Student: What is the target, and where does the binder sit?

Tutor: It is a BlaI/MecI/CopY family transcriptional regulator from Actinomycetes, possibly just one domain. A nanobody covers its strands and adjoining loops, reaching a helix on either side. Every structure and binding effect here is computed rather than measured.

Student: Here is the target sequence: MRRLGDLEAEIMDRLWRWKRPATVREVVDDINKERPLAYTTVMTVANILYNKGWLLRGKQGRAWVYSPVRSREEYAAALMEDGLGTSEDRPVALTHFVQQLGADELSALRKALRAAGRQDRS

And the starting nanobody, numbered sequentially along the chain: QVQLQESGGGLVQAGGSLRLSCAASGNGGIFSLMGWYRQAPGKEREFVAGINYDGIALYADSVKGRFTISRDNAKNTVYLQMNSLKPEDTAVYYCAVNALLSPLPRGGFSYWGQGTQVTVSS

Predicted complex (target, then binder):
Amino acid sequence: MRRLGDLEAEIMDRLWRWKRPATVREVVDDINKERPLAYTTVMTVANILYNKGWLLRGKQGRAWVYSPVRSREEYAAALMEDGLGTSEDRPVALTHFVQQLGADELSALRKALRAAGRQDRS
Amino acid sequence: QVQLQESGGGLVQAGGSLRLSCAASGNGGIFSLMGWYRQAPGKEREFVAGINYDGIALYADSVKGRFTISRDNAKNTVYLQMNSLKPEDTAVYYCAVNALLSPLPRGGFSYWGQGTQVTVSS
């Protein structure tokens, strides 16, 4: 399943917002501003995310530090592809999706399609 | 279908420097994660450094402070600047990447280069 569980999302949301490597302690301390949660619980879920390939892991002294493998926008793109993969008629699904877009999103899509065409020539 | 082109390996004396490069292409062109692993004879392949699309880098403890990873997103190229090289750094260095929409294995990297030899003489 490509969707994140509740605590997985709380960890990822912080790492995406902070845009720097962070320790489990930093994540725990921030979550605890809103609700109590054990260090070991966050550590376990961070390790699950690492084992699923969502986090890159490194060292800062004796502590593990984590950073997302994908940005929030890259994660969103992967979810959109997963949703498209459930369709038996992808051109029709894309038509429905495009019909719901506003003008700004259509402009962004046109720009993205032009860039993708140029990269295929590389 | 992802292609990785590594360069920059070679023979260098202890204390010297080398710069590795790896250009990635294929699969629509967004590489969420780029990085380097190395494997010395008789040892398991080990993580050296990784950098995500936003430019956030993580390092193995053994190379932190001596190696610097960077990337050029316009060229889909990752670099490893290796300073203060030691004989223990002798290994085959493998470029590794994750392309957007490819599967996410443990640790995040799904495509591997052929490797480039780095030899550090005493």

Each trial is compared with the reference, the best design so far. What is the predicted binding consequence of Asn52→Met + Ala57→Leu + Ala99→Asp in the binder?

Tutor: Decline, and a large one. In CDR2, Asn52 hydrogen-bonds to the target's Ser67 and Pro68 backbone, while Ala57 grazes its Pro21. In CDR3, the Ala99 backbone bonds to the target's Arg70. The variant has no reliable pose. Methionine cannot replace asparagine's bonds, but no single edit can be blamed.

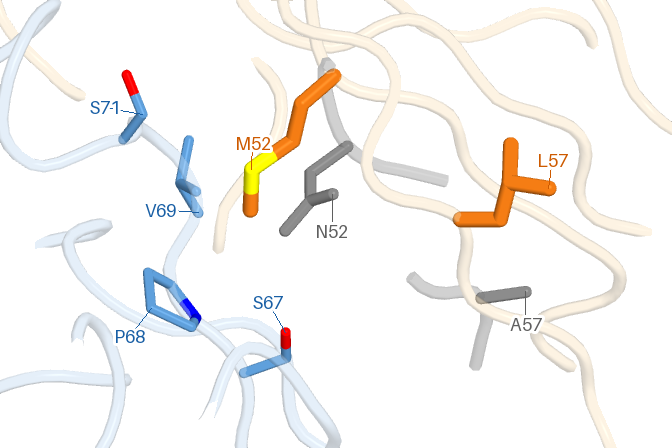
Binder edits Asn52→Met + Ala57→Leu near the target's Ser67, Pro68 and Val69, with old side chains gray, new ones orange and target residues blue. These views use one predicted model apiece and draw its polar contacts as dashes; a bond that most other predictions lack is treated as absent in the text.

Student: Is predicted binding lost with Asn98→Gln?

Tutor: Yes, it declines sharply. Asn98 in CDR3 hydrogen-bonds to the target's Arg70, whereas glutamine only brushes Val69 and Arg70. Contacts from the binder's Ser32, Lys64 and Arg106 also go. In these surroundings, the extra carbon may misplace the amide.

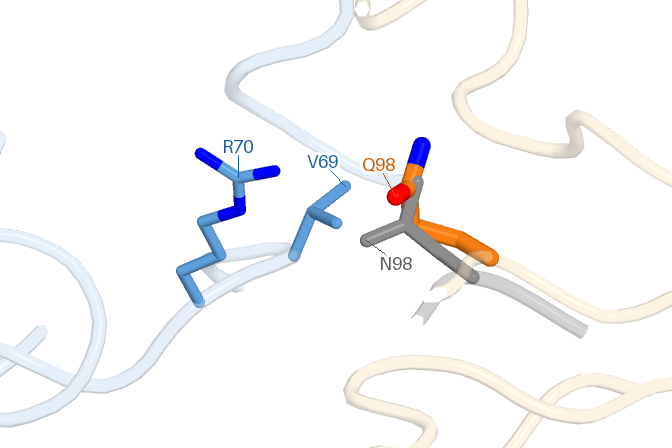
Binder edit Asn98→Gln beside the target's Val69 and Arg70.

Student: How does Leu104→Pro alter the way the binder is expected to recognise the target?

Tutor: Recognition worsens greatly in the model. Leu104 in CDR3 rests against the target's Gly53, Trp54 and Arg70, and with proline no dependable pose emerges. Its ring restricts the backbone, which may distort the loop.

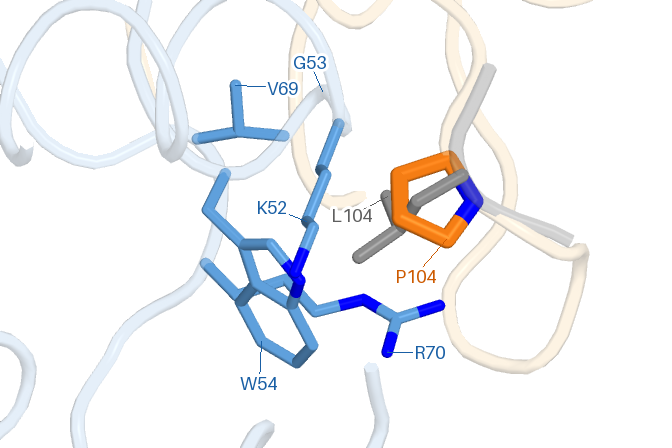
Binder edit Leu104→Pro near the target's Gly53, Trp54 and Arg70.

Student: Rate Asn52→Gly + Leu101→Met + Ser102→Thr as positive, negative or null for predicted affinity.

Tutor: Negative, most likely. Glycine gives up the binder's bonds to the target's Ser67 and Pro68. In CDR3, Met101 keeps leucine's contact with the target's Glu81 but not Ala78, while Thr102 preserves the backbone bond to Arg70. The binder's Ser32 and Lys64 lose hydrogen bonds too. The edits' separate effects are unknown.

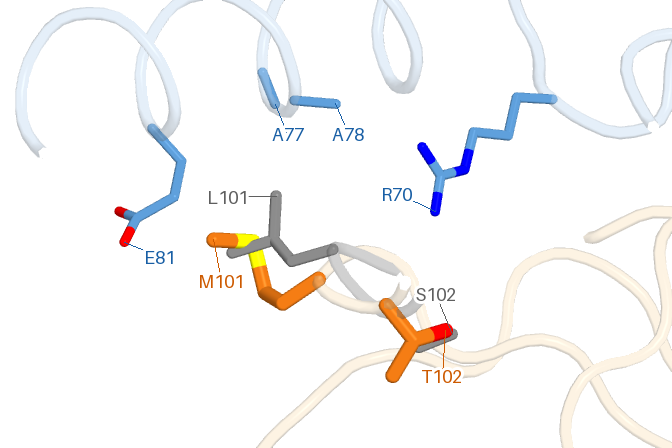
Binder edits Leu101→Met + Ser102→Thr with the target's Arg70, Ala78 and Glu81.

Student: Would Ile56→Tyr leave the binder binding any differently from the reference?

Tutor: Yes, more weakly, by prediction. Ile56 in CDR2 lies against the target's Lys19, Arg20 and Pro21. Tyrosine adds a hydrogen bond to the Lys19 backbone but loses Pro21, and the binder's Ser32 releases the target's Glu74. A compact hydrophobic fit seems worth more than the new bond.

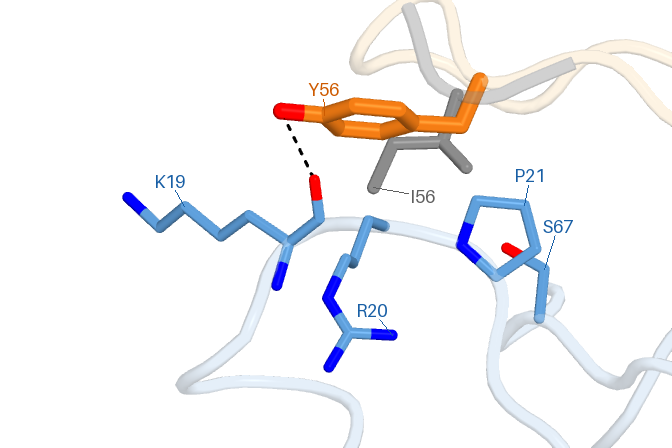
Binder edit Ile56→Tyr beside the target's Lys19, Arg20 and Pro21.

Student: Describe the modelled binding consequence of Leu33→Asn + Leu101→Asp + Arg106→Val.

Tutor: Decline. It is severe, leaving no trustworthy pose. In the reference, Leu33 of CDR1 touches the target's Leu56 and Val69, Leu101 meets its Ala78 and Glu81, and Arg106 of CDR3 meets its Tyr50 and Asn51. Polar groups replace both leucines, and Asp101 might repel Glu81, though neither explanation is isolated.

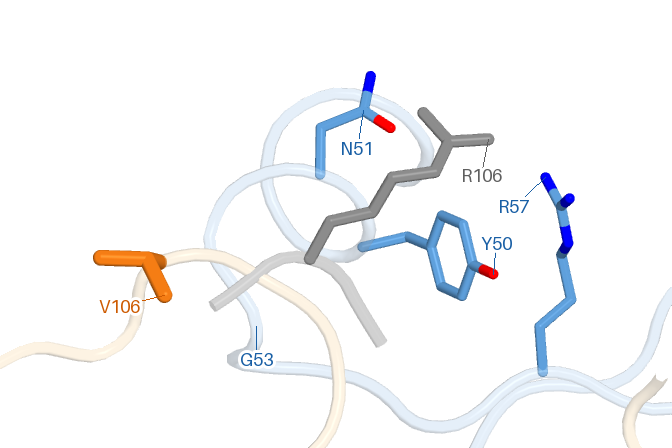
Binder edit Arg106→Val, laid onto the reference pose, near the target's Tyr50, Asn51 and Arg57.

Student: Does the model lose binding with Arg106→Ala?

Tutor: No, predicted binding is preserved. Arginine leans on the target's Tyr50 and hydrogen-bonds to Asn51, but also sits near the positive Arg57. Alanine keeps only packing against Asn51. Relief from repulsion may offset the lost contacts. The reference keeps arginine.

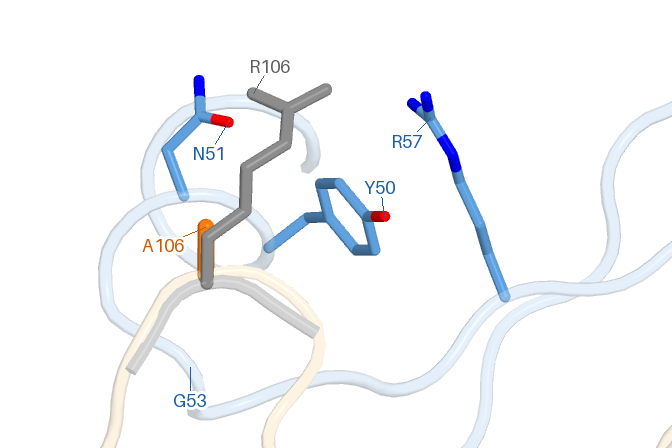
Binder edit Arg106→Ala near the target's Tyr50, Asn51 and Arg57.

Student: What does Gly108→Thr do to predicted recognition?

Tutor: Recognition worsens drastically. Gly108 in CDR3 only skims the target's Gly53 and Val69, yet threonine leaves no convincing pose. There may be no room for a side chain, or the loop may need backbone angles that glycine adopts most easily.

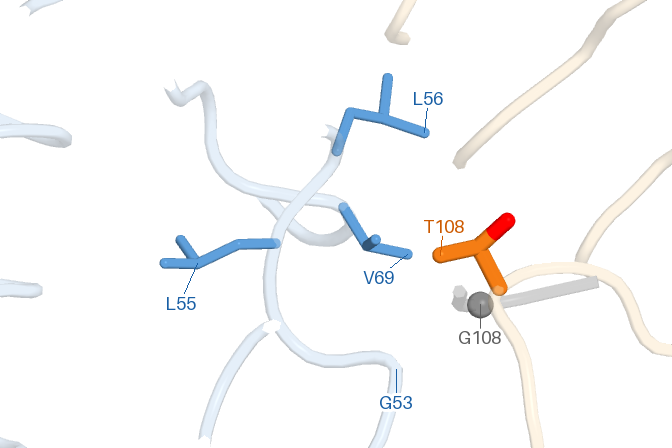
Binder edit Gly108→Thr near the target's Gly53, Leu56 and Val69.

Student: Is Ile30→Leu positive, negative or null for computed affinity?

Tutor: Null, most likely, so the reference stands. Ile30 in CDR1 hardly reaches the target's Glu74, and leucine makes no lasting contact. The bond from the binder's Ser32 to Glu74 disappears as well, suggesting that its loss alone does not explain the earlier declines.

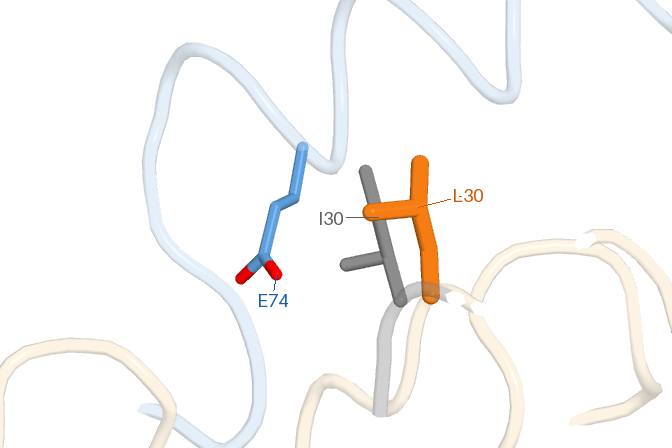
Binder edit Ile30→Leu near the target's Glu74.

Student: Would the binder hold the target any differently with Ile56→Asp?

Tutor: Yes, far more weakly, the model predicts. Isoleucine's packing on the target's Lys19, Arg20 and Pro21 gives way to an uncertain pose. An acid might seem suited to lysine and arginine, but their long carbon stems, with the proline ring, probably offer a greasy surface. That fits the tyrosine result too.

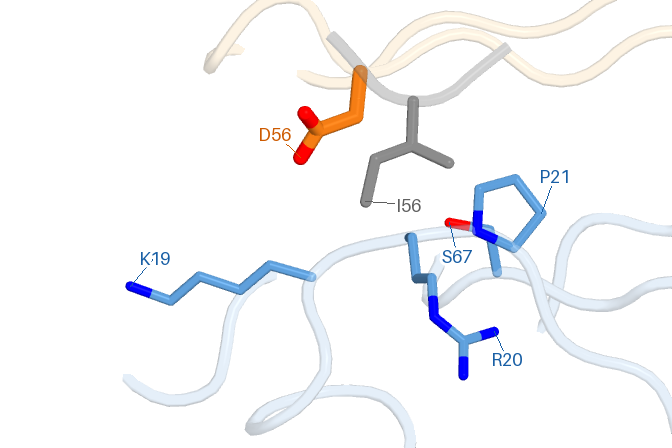
Binder edit Ile56→Asp beside the target's Lys19, Arg20 and Pro21.

Student: Give me a verdict on the predicted effect of Pro105→Trp on binding.

Tutor: Decline, by a wide margin. Pro105 in CDR3 lightly touches the target's Asn51, Lys52 and Gly53. With tryptophan the complex has no credible pose, perhaps because its double ring is too bulky here.

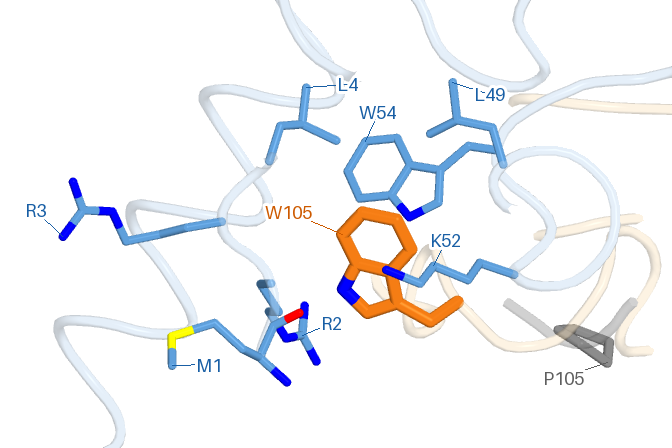
Binder edit Pro105→Trp, laid onto the reference pose, near the target's Arg2, Lys52 and Trp54.

Student: Is binding expected to be lost with Leu104→Ile?

Tutor: Yes, predicted binding declines. Isoleucine retains the target's Gly53 and Arg70 but misses Trp54. Farther away, the binder's Phe47 leaves the target's Leu56, its Leu58 leaves Ser67, and its Ser32 leaves Glu74. Branching next to the backbone may shift how the nanobody sits.

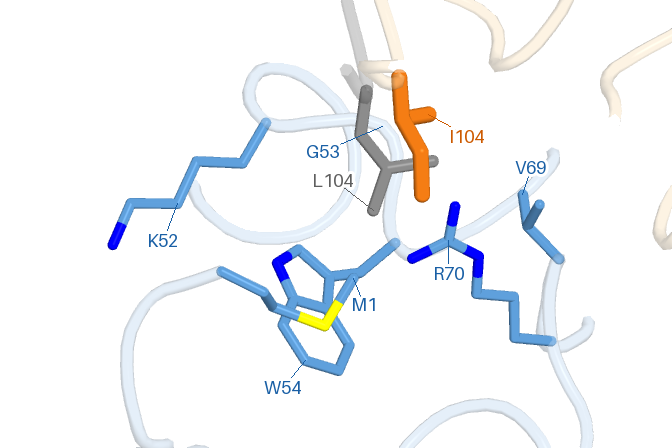
Binder edit Leu104→Ile near the target's Gly53, Trp54 and Arg70.

Student: How does Leu104→Ser alter modelled recognition?

Tutor: Recognition is essentially unchanged, and leucine stays. Serine gives up the target's Trp54 and Arg70 but touches Gly53 and hydrogen-bonds to its backbone. So hydrophobic bulk appears optional. Unlike proline and isoleucine, both leucine and serine are unbranched at the first side-chain carbon and leave the backbone free, which may be what matters.

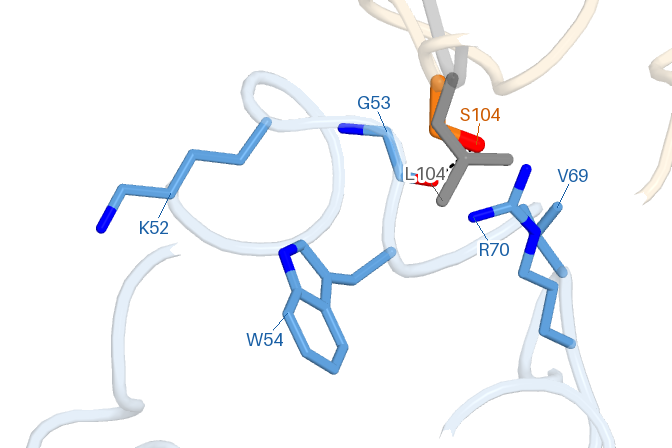
Binder edit Leu104→Ser near the target's Gly53, Trp54 and Arg70.

Student: Rate Pro105→Thr for predicted affinity: positive, negative or null?

Tutor: Positive, most likely, and it becomes the reference. Proline's glancing contacts give way to a backbone-to-backbone hydrogen bond with the target's Gly53, and the binder's Leu58 gains contact with the target's Tyr66. Threonine has the backbone NH that proline lacks. So does tryptophan, so modest size probably matters too.

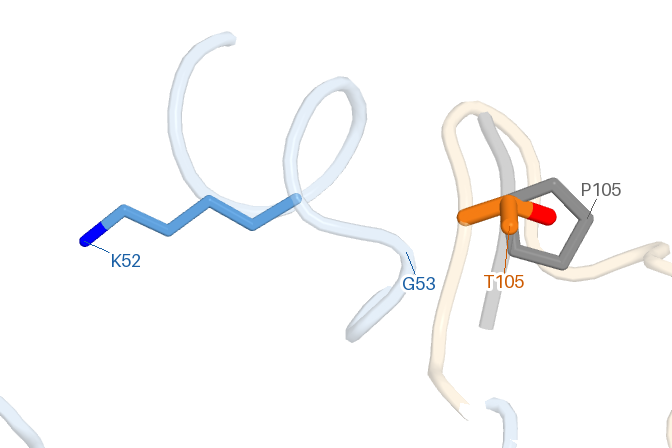
Binder edit Pro105→Thr beside the target's Lys52 and Gly53.

Student: Would Tyr53→Arg make it bind any differently from this new reference?

Tutor: Yes, it is predicted to bind more strongly. Tyr53 in CDR2 rests on the target's Glu74. Arginine keeps that packing and adds a salt bridge, plausibly the source of the gain. The binder's Asn98 also picks up contact with the target's Val69. Arg53 joins Thr105 in the reference.

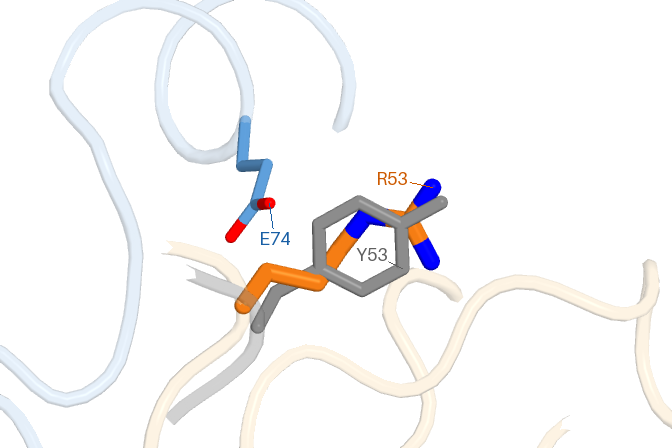
Binder edit Tyr53→Arg beside the target's Glu74.

Student: What is the computed binding consequence of Ser32→Thr + Leu33→Ala + Asn98→Gln?

Tutor: Improvement, so all three carry forward. In CDR1, Thr32 still lies on the target's Val69 and Arg70 but drops serine's bond to Glu74, and Ala33 keeps Leu56 while losing Val69. Gln98 touches Val69 without asparagine's bond to Arg70. The binder also loses Phe47's packing on the target's Leu56 and the backbone bonds from Ala99 and Leu100 to its Arg70.

These contacts do not explain the gain. Gln98 fared badly alone in the starting design. The smaller Ala33 may make room for it, but Arg53 and Thr105 are now present too, and no edit can take the credit.

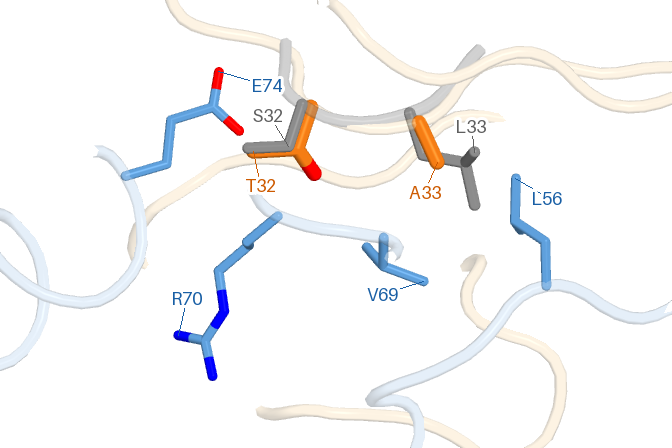
Binder edits Ser32→Thr + Leu33→Ala near the target's Leu56, Val69, Arg70 and Glu74.

Student: Which design is best overall?

Tutor: The one carrying Ser32→Thr + Leu33→Ala + Tyr53→Arg + Asn98→Gln + Pro105→Thr. It is predicted to bind far better than the start, with a confidently modelled interface.

Its sequence is: QVQLQESGGGLVQAGGSLRLSCAASGNGGIFTAMGWYRQAPGKEREFVAGINRDGIALYADSVKGRFTISRDNAKNTVYLQMNSLKPEDTAVYYCAVQALLSPLTRGGFSYWGQGTQVTVSS

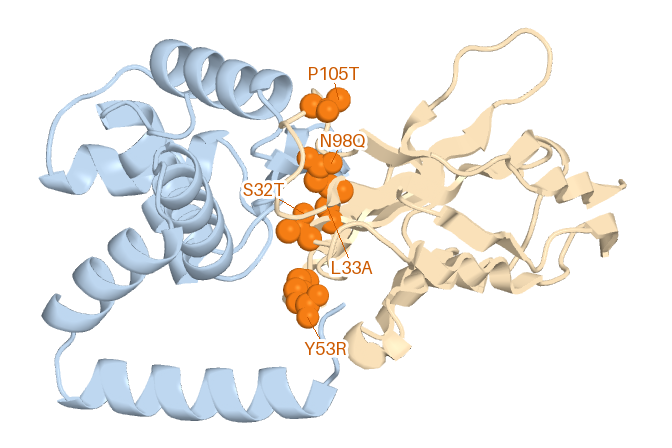
The whole final complex, target pale blue and binder pale orange, with side chains that differ from the start as orange spheres.

Student: What does this target want from a binder?

Tutor: The predictions favor a positive side chain at binder position 53, facing the target's Glu74, and compact hydrophobic isoleucine at 56, against its Lys19, Arg20 and Pro21. The binder's Leu58, Ala33 and Phe109 cover the target's Leu56, while Asn52 bonds to the target's Pro68 backbone, though none of these is tested alone. Thr32, Ala33 and Gln98 are favored as a set.

In CDR3, the predictions favor leucine or serine at 104, threonine at 105 and glycine at 108, all near the target's Gly53, while 106 tolerates alanine. They disfavor tyrosine or aspartate at 56, proline or isoleucine at 104, tryptophan at 105, threonine at 108, and glutamine at 98 introduced alone into the starting design.